Side-chain recognition between a minibinder and the kinase RsbW

The target was the serine/threonine-protein kinase RsbW from Rathayibacter: MSERSFVIRTPPDDGLTAVHEALGEIWAESPGVGSWDRMAFETALSELTSNVVQHARSTRHVICLVEISVDDRELRAVLNDSASAPDLDVTAPRDMPDEWAEAGRGIPFIQALVTRFEYNRVDGQNIWSIVRERRRS

The starting design was a minibinder of 80 residues: SSEAEAIEEALFQKKLASGKLKPMLRLLQKSAEEPNPDIAKAVKKGAKERLKEEKKAIKASGVLTEEDKELIKEIEEALQ

Modelled complex:
């Protein structure tokens, strides 16, 4: 079990350096995580963080708490940000492969890289959750 | 002031694009490791589309460092 957390204060931070540094530390502690799982999860988290930070630019002074955890079965991240609610329906599942052909459009791309993607709006906070089940090979 | 704001926005967009680049390039290079071929195709297409956007954001800043030029070349090679 390996965990990291940090806070993004945007503007001016984009959080991506912190994401990559936290994951680098996690990989050093969890060498059994396969290279494809690392690449897929790191890309998904980077895209999600970028989306959060991009959206936050319209709200100003957004704080995002990032929590990352890895165990024997799963790679997990939760982002809790203070921005306004997003306009798009981000809770719609993408469970058909043909729908994943549009993965180059932000959220569908993230969904193609993870096992679960969830969004909730709670007490004025956006809560984003991604889970990737680790491959056994 | 308005010109300065546009420059700041372009530099922020370049910072975001640059911060996503290395994971995206690695993902594209290894997309065949995904065992589901429909997912692999979607990932490959999505990574290429994102890399095109990242290149555009880097170029839009108007001032290219040597590092920026190397990143652009790396993206262009990956998209071939």

The site on the target was largely helical. W36, M39, F109 and L113 formed a hydrophobic patch, while D14, E47, S50, Q54 and R57 offered charges and hydrogen bonds. The binder's first helix spanned both regions, the following loop met target W36, and the second helix lay against target F109 and L113. All structures and binding effects were computed, and none was tested by experiment. Each variant was made from, and compared with, the best design so far, called the incumbent.

1. R50->L replaced an arginine in the binder's second helix that formed a salt bridge with target E47 and rested on F109. For this variant, the predicted strength of binding shrank sharply. Leucine touched target E47, R105 and F109 but could not pair with the carboxylate, a likely cost in this design.

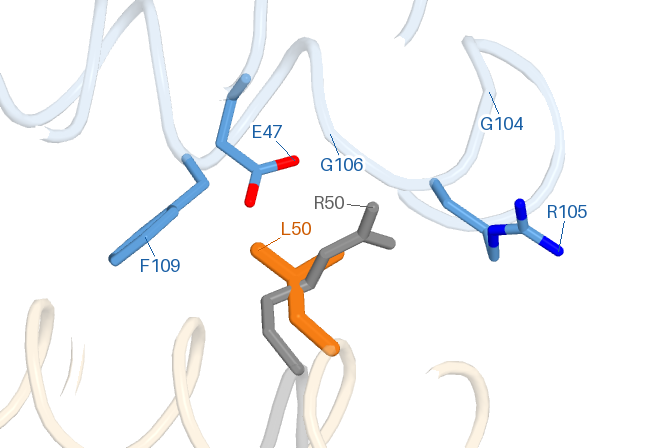
R50->L is shown with the old side chain in gray, the new one in orange, and target E47, R105 and F109 among the residues in blue. Only one of the repeated predictions is pictured each time, with dashes for its possible hydrogen bonds; only those that persist from model to model count as bonds in the text.

2. E34->I changed a binder loop glutamate that lay against target W36 and hydrogen-bonded to it. In short, binding was predicted to worsen. Isoleucine kept the contact without the hydrogen bond, and binder E33 lost its backbone bond to target R135, suggesting that nonpolar contact alone held the loop less well.

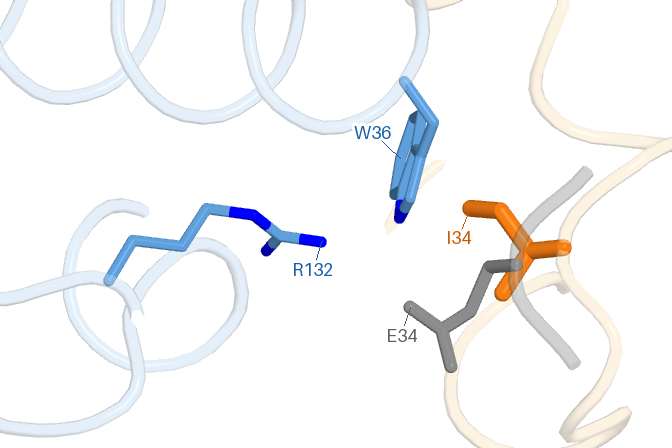
E34->I is shown beside target W36 and R132.

3. P23->V/S31->G altered the binder's first helix, where the proline touched target H20, E42 and T43, with a backbone hydrogen bond to T43, and the serine grazed W36. The bottom line was much poorer predicted binding. Valine met target T43 and S46, while glycine remained at the edge of W36. Either altered packing or glycine's tendency to loosen helices could have been responsible.

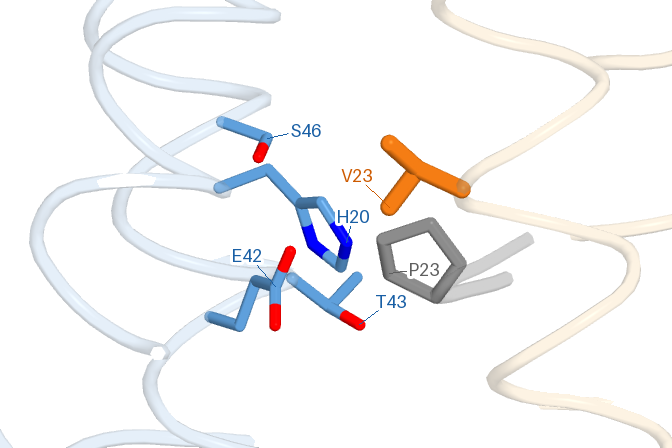
P23->V appears with target H20, E42, T43 and S46.

4. K45->G removed a lysine in the binder's second helix that hydrogen-bonded to the backbone of target A101. In terms of modelled binding, it was neither a gain nor a loss, and the incumbent stayed. Glycine made no lasting contact, so the bond probably contributed little.

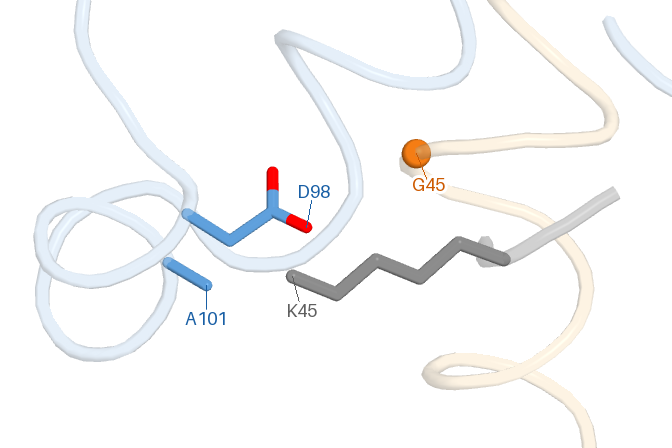
K45->G is drawn near target D98 and A101.

5. S31->L replaced the serine late in the binder's first helix that only grazed target W36. Carrying it, the binder was predicted to bind better, and it became the incumbent. Leucine also made only marginal contact with W36, while binder V43 gained contact with target A112. The contacts did not clearly explain the gain, though leucine's preference for helices may have helped.

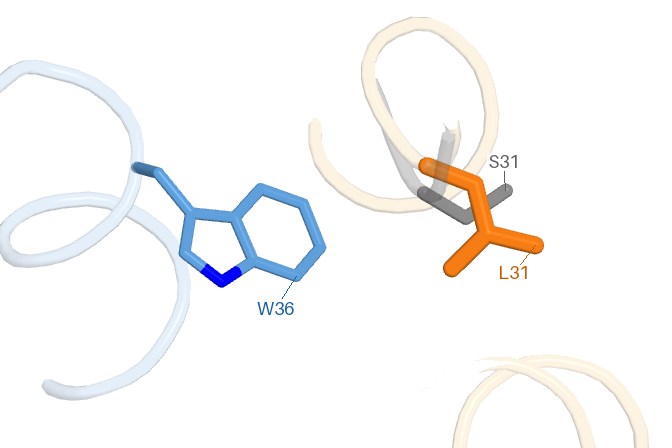
S31->L is shown next to target W36.

6. R26->K exchanged an arginine in the binder's first helix that rested on target M39. The modelled interface was plausibly as stable as before, and the change was not kept. Lysine scarcely reached M39, which suggested that this contact was dispensable.

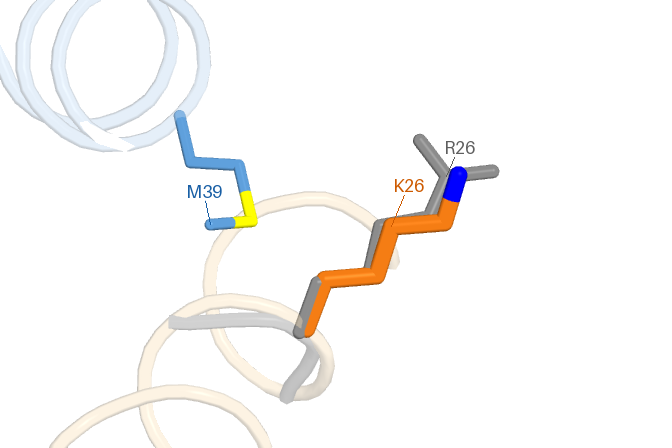
R26->K appears beside target M39.

7. K20->R changed a lysine in the binder's first helix that touched target S46, formed a salt bridge with E47 and hydrogen-bonded to S50. The computed strength of binding fell. Arginine kept both polar links but no longer nestled against S46 and E47. Its broader head may have fitted poorly despite the conserved charge.

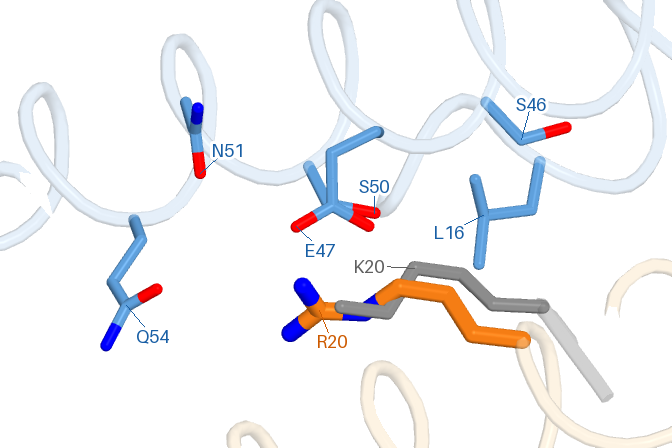
K20->R is shown with target residues including S46, E47 and S50.

8. K20->L/E33->G replaced the same lysine along with binder E33, which ended the first helix, touched target W36 and made a backbone hydrogen bond to R135. The prediction, in short, was worse binding. Leucine met target L16, S46 and S50 without polar links, and glycine kept only the backbone bond. Losing the lysine's polar contacts was a plausible cause, but neither change was isolated.

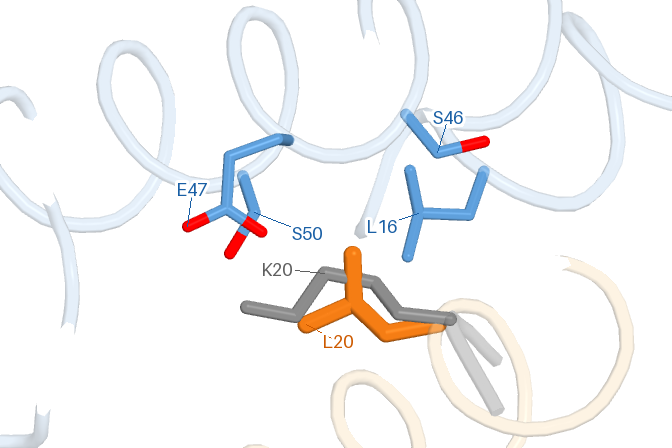
K20->L is drawn among target L16, S46, E47 and S50.

9. E34->T returned to the binder loop glutamate that hydrogen-bonded to target W36. The bottom line was far poorer expected binding. No reliable bound arrangement emerged, so contacts could not be assigned. Taken with the isoleucine result, this suggested that a shorter, beta-branched residue could not stand in for glutamate, even when polar.

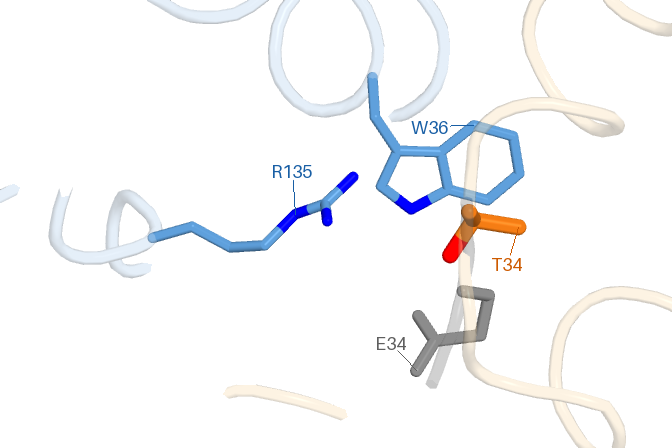
E34->T is overlaid on the earlier design's pose beside target W36 and R135.

10. E54->L removed a negative charge in the binder's second helix that lay close to the like charge of target E47. For predicted binding, this was a large step backward. The binder could not be placed with confidence, leaving the loss unexplained by contacts. The glutamate may have had a role that outweighed the apparent repulsion.

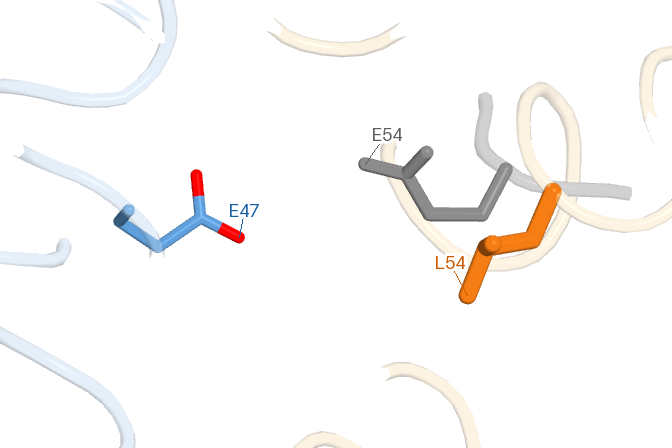
E54->L is overlaid on the earlier design's pose near target E47.

11. E54->D shortened that same binder side chain near target E47 while preserving its charge. Carrying it, the binder was expected to bind like the incumbent, which was retained. Aspartate had no persistent target contact, so the contrast with leucine hinted that charge or polarity mattered here, perhaps to the binder's own structure.

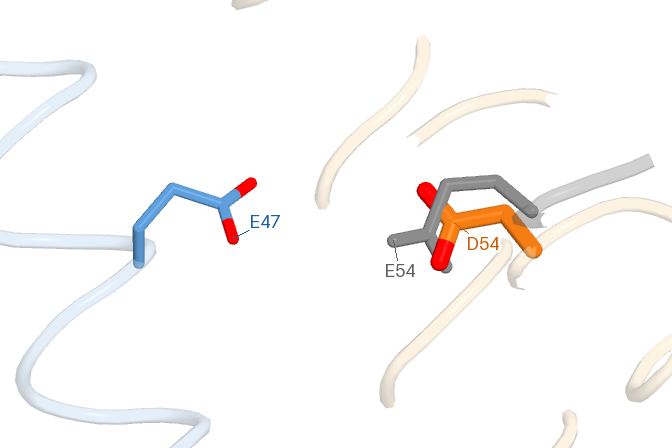
E54->D is shown near target E47.

12. L16->I changed a leucine in the binder's first helix that lay against target D14, L16 and Q54. The computed interface was about as stable as before, and leucine stayed. Isoleucine kept target D14 and L16 but lost Q54, so a side chain of equal size apparently sufficed.

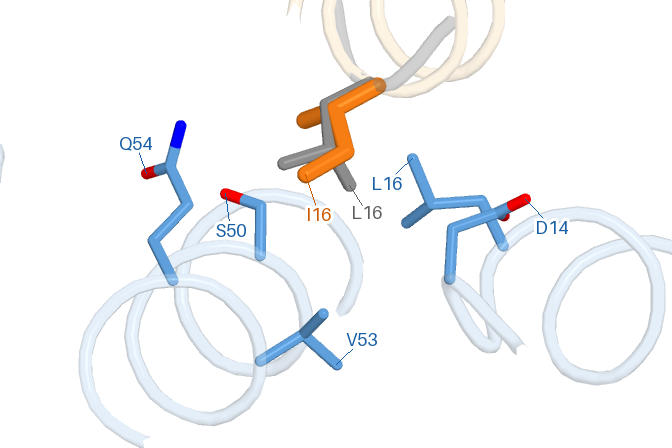
Binder L16->I appears with target D14, L16, S50, V53 and Q54.

13. A47->M enlarged an alanine in the binder's second helix that sat against target F109. For this variant, predicted binding strength dropped steeply. Methionine still touched F109, but the first helix lost contacts with target H20, S46 and T43. The longer side chain probably crowded a closely fitted spot.

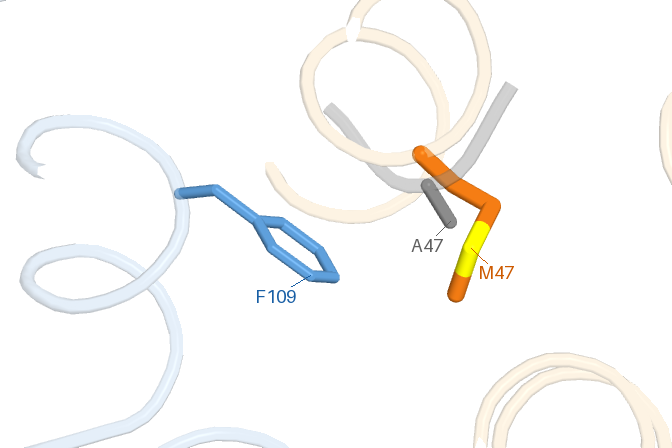
A47->M is drawn against target F109.

14. G19->K added a side chain in the binder's first helix, where glycine made a backbone hydrogen bond to target H20. The short version was better predicted binding, and the variant became the incumbent. Lysine gave up that bond but touched target D14 and L16, formed a salt bridge with D14 and hydrogen-bonded to T17. These additions likely outweighed the losses, which included binder P23's hold on target T43.

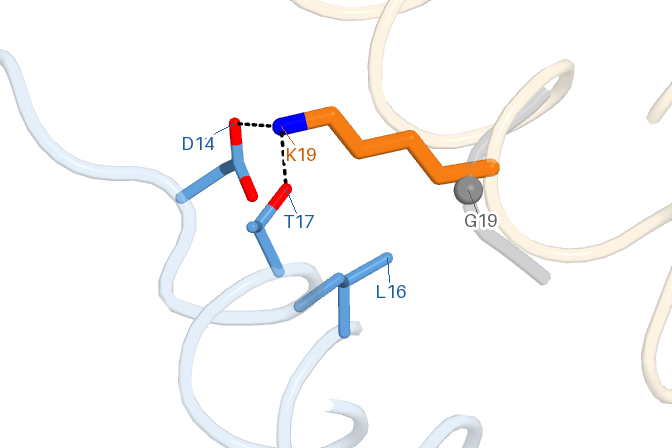
G19->K is shown with target D14, L16 and T17.

15. K30->L/R50->L changed both binder helices: the lysine touched target W36 and M39, while the arginine paired with E47, bonded to the G104 backbone and met G106 and F109. On balance, predicted binding was unaffected, and the incumbent stood. Binder L30 covered target S35, W36 and M39, whereas binder L50 only brushed target R105. The binder shifted, drawing its L27 away from target F109 and L113. The change at 30, the new pose or the changes adopted earlier may have offset the previously costly loss of arginine.

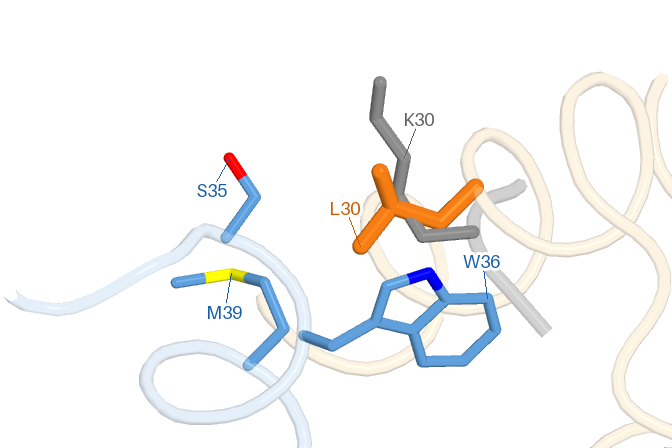
K30->L appears with target S35, W36 and M39.

16. L16->F put an aromatic ring where the binder's leucine met target D14, L16 and Q54. In terms of modelled binding, it was a step backward. Phenylalanine additionally reached target S50 and V53, but packing was lost between binder E9 and target R57 and between binder K20 and target S50. Unlike isoleucine, it may have been bulky enough to displace its neighbours.

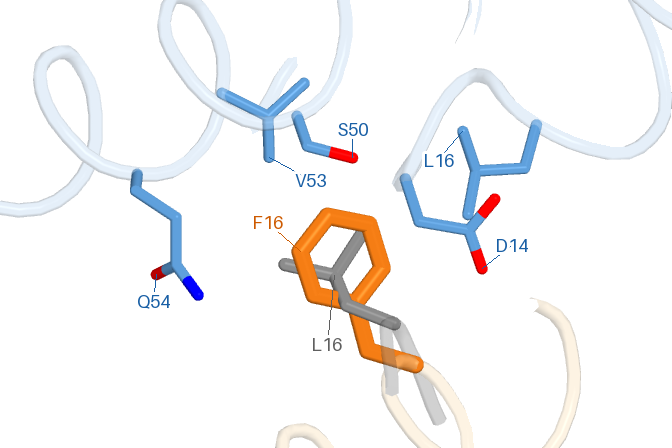
Binder L16->F is drawn among target D14, L16, S50, V53 and Q54.

17. L27->F/R50->H replaced the binder's first-helix leucine seated among target W36, M39, A40, T43, F109 and L113, together with the arginine paired with target E47. Carrying both, the binder was predicted to bind far worse, and no dependable pose was found. Crowding by phenylalanine and loss of the salt bridge were both possible causes.

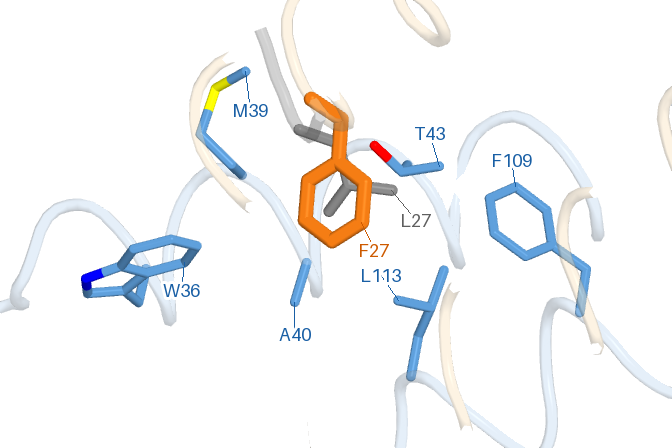
L27->F is overlaid on the earlier design's pose among target W36, M39, A40, T43, F109 and L113.

18. P23->L/K30->L altered the binder's first helix, where the proline now touched only target H20 and the lysine lay on W36 and M39. The modelled interface was plausibly more stable, and both changes entered the incumbent. Binder L23 met target M39 and E42, and binder L30 covered target S35, W36 and M39. Better nonpolar coverage around M39 and a more regular helix without proline may both have helped, though neither change was tested alone.

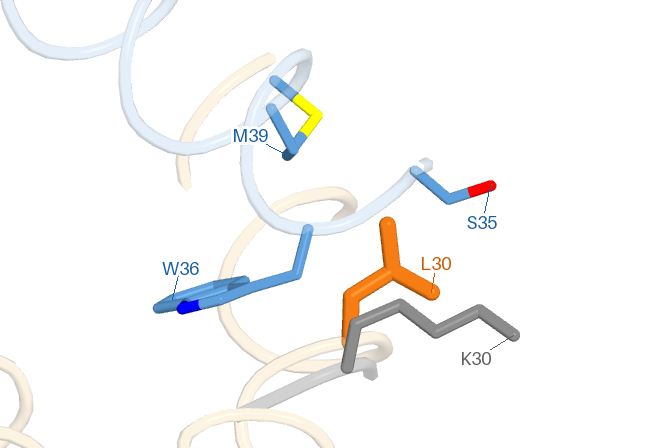
K30->L is shown against target S35, W36 and M39.

19. R26->M replaced the binder's first-helix arginine that rested on target M39. The predicted strength of binding persisted, and the incumbent was kept. Methionine maintained the contact, and, taken with the earlier lysine variant, this suggested a tolerant position.

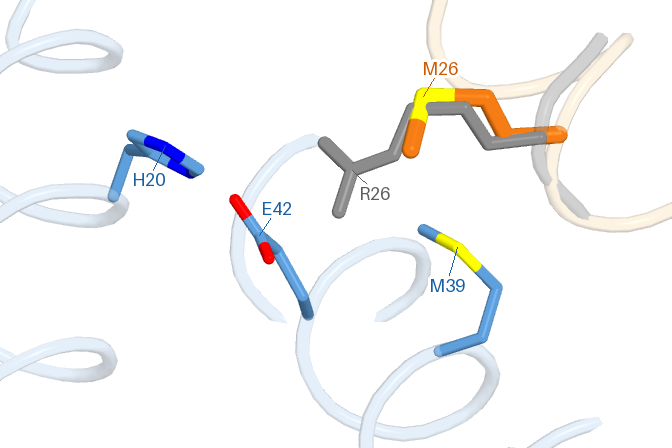
R26->M appears with target H20, M39 and E42.

The best design carried G19->K/P23->L/K30->L/S31->L and was predicted, with a confidently modelled interface, to bind far better than the start: SSEAEAIEEALFQKKLASKKLKLMLRLLQLLAEEPNPDIAKAVKKGAKERLKEEKKAIKASGVLTEEDKELIKEIEEALQ

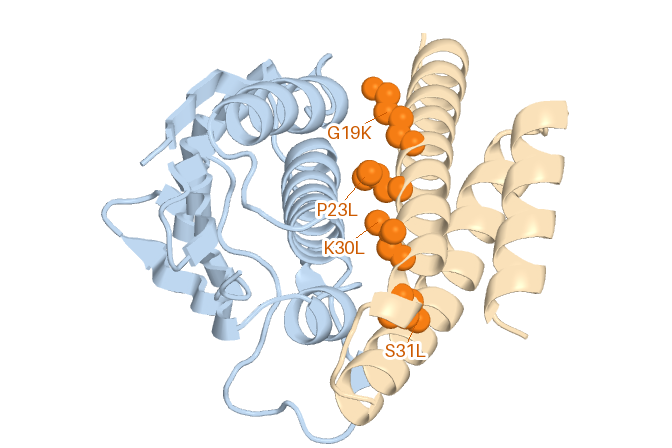
The final complex is shown with the target in pale blue, the binder in pale orange and the side chains that differ from the start as orange spheres.

The predictions favored a binder whose first helix matched both regions of the site. Toward the hydrophobic patch around target W36 and M39, they favored leucines at binder positions 23, 27, 30 and 31, with 23 and 30 supported as a pair and 27 also reaching target F109 and L113. Toward the polar region, they favored lysine at 19 for target D14 and T17, lysine at 20 for target S50, and a medium-sized aliphatic residue at 16. Binder E9, F12 and Q13 also held this end but were never varied. Beyond the first helix, the preferred binder residues were glutamate at 34 for target W36, a small side chain at 47 against target F109, arginine at 50 for target E47, and an acidic residue at 54. Binder positions 26 and 45 tolerated the changes tried.

The predictions argued against extra bulk at binder positions 16 and 47, arginine at 20, beta-branched residues at 34 and leucine at 54. Phenylalanine at 27 was also suspect, though tried only in combination. Neither adding contacts nor removing an apparent charge repulsion guaranteed better predicted binding.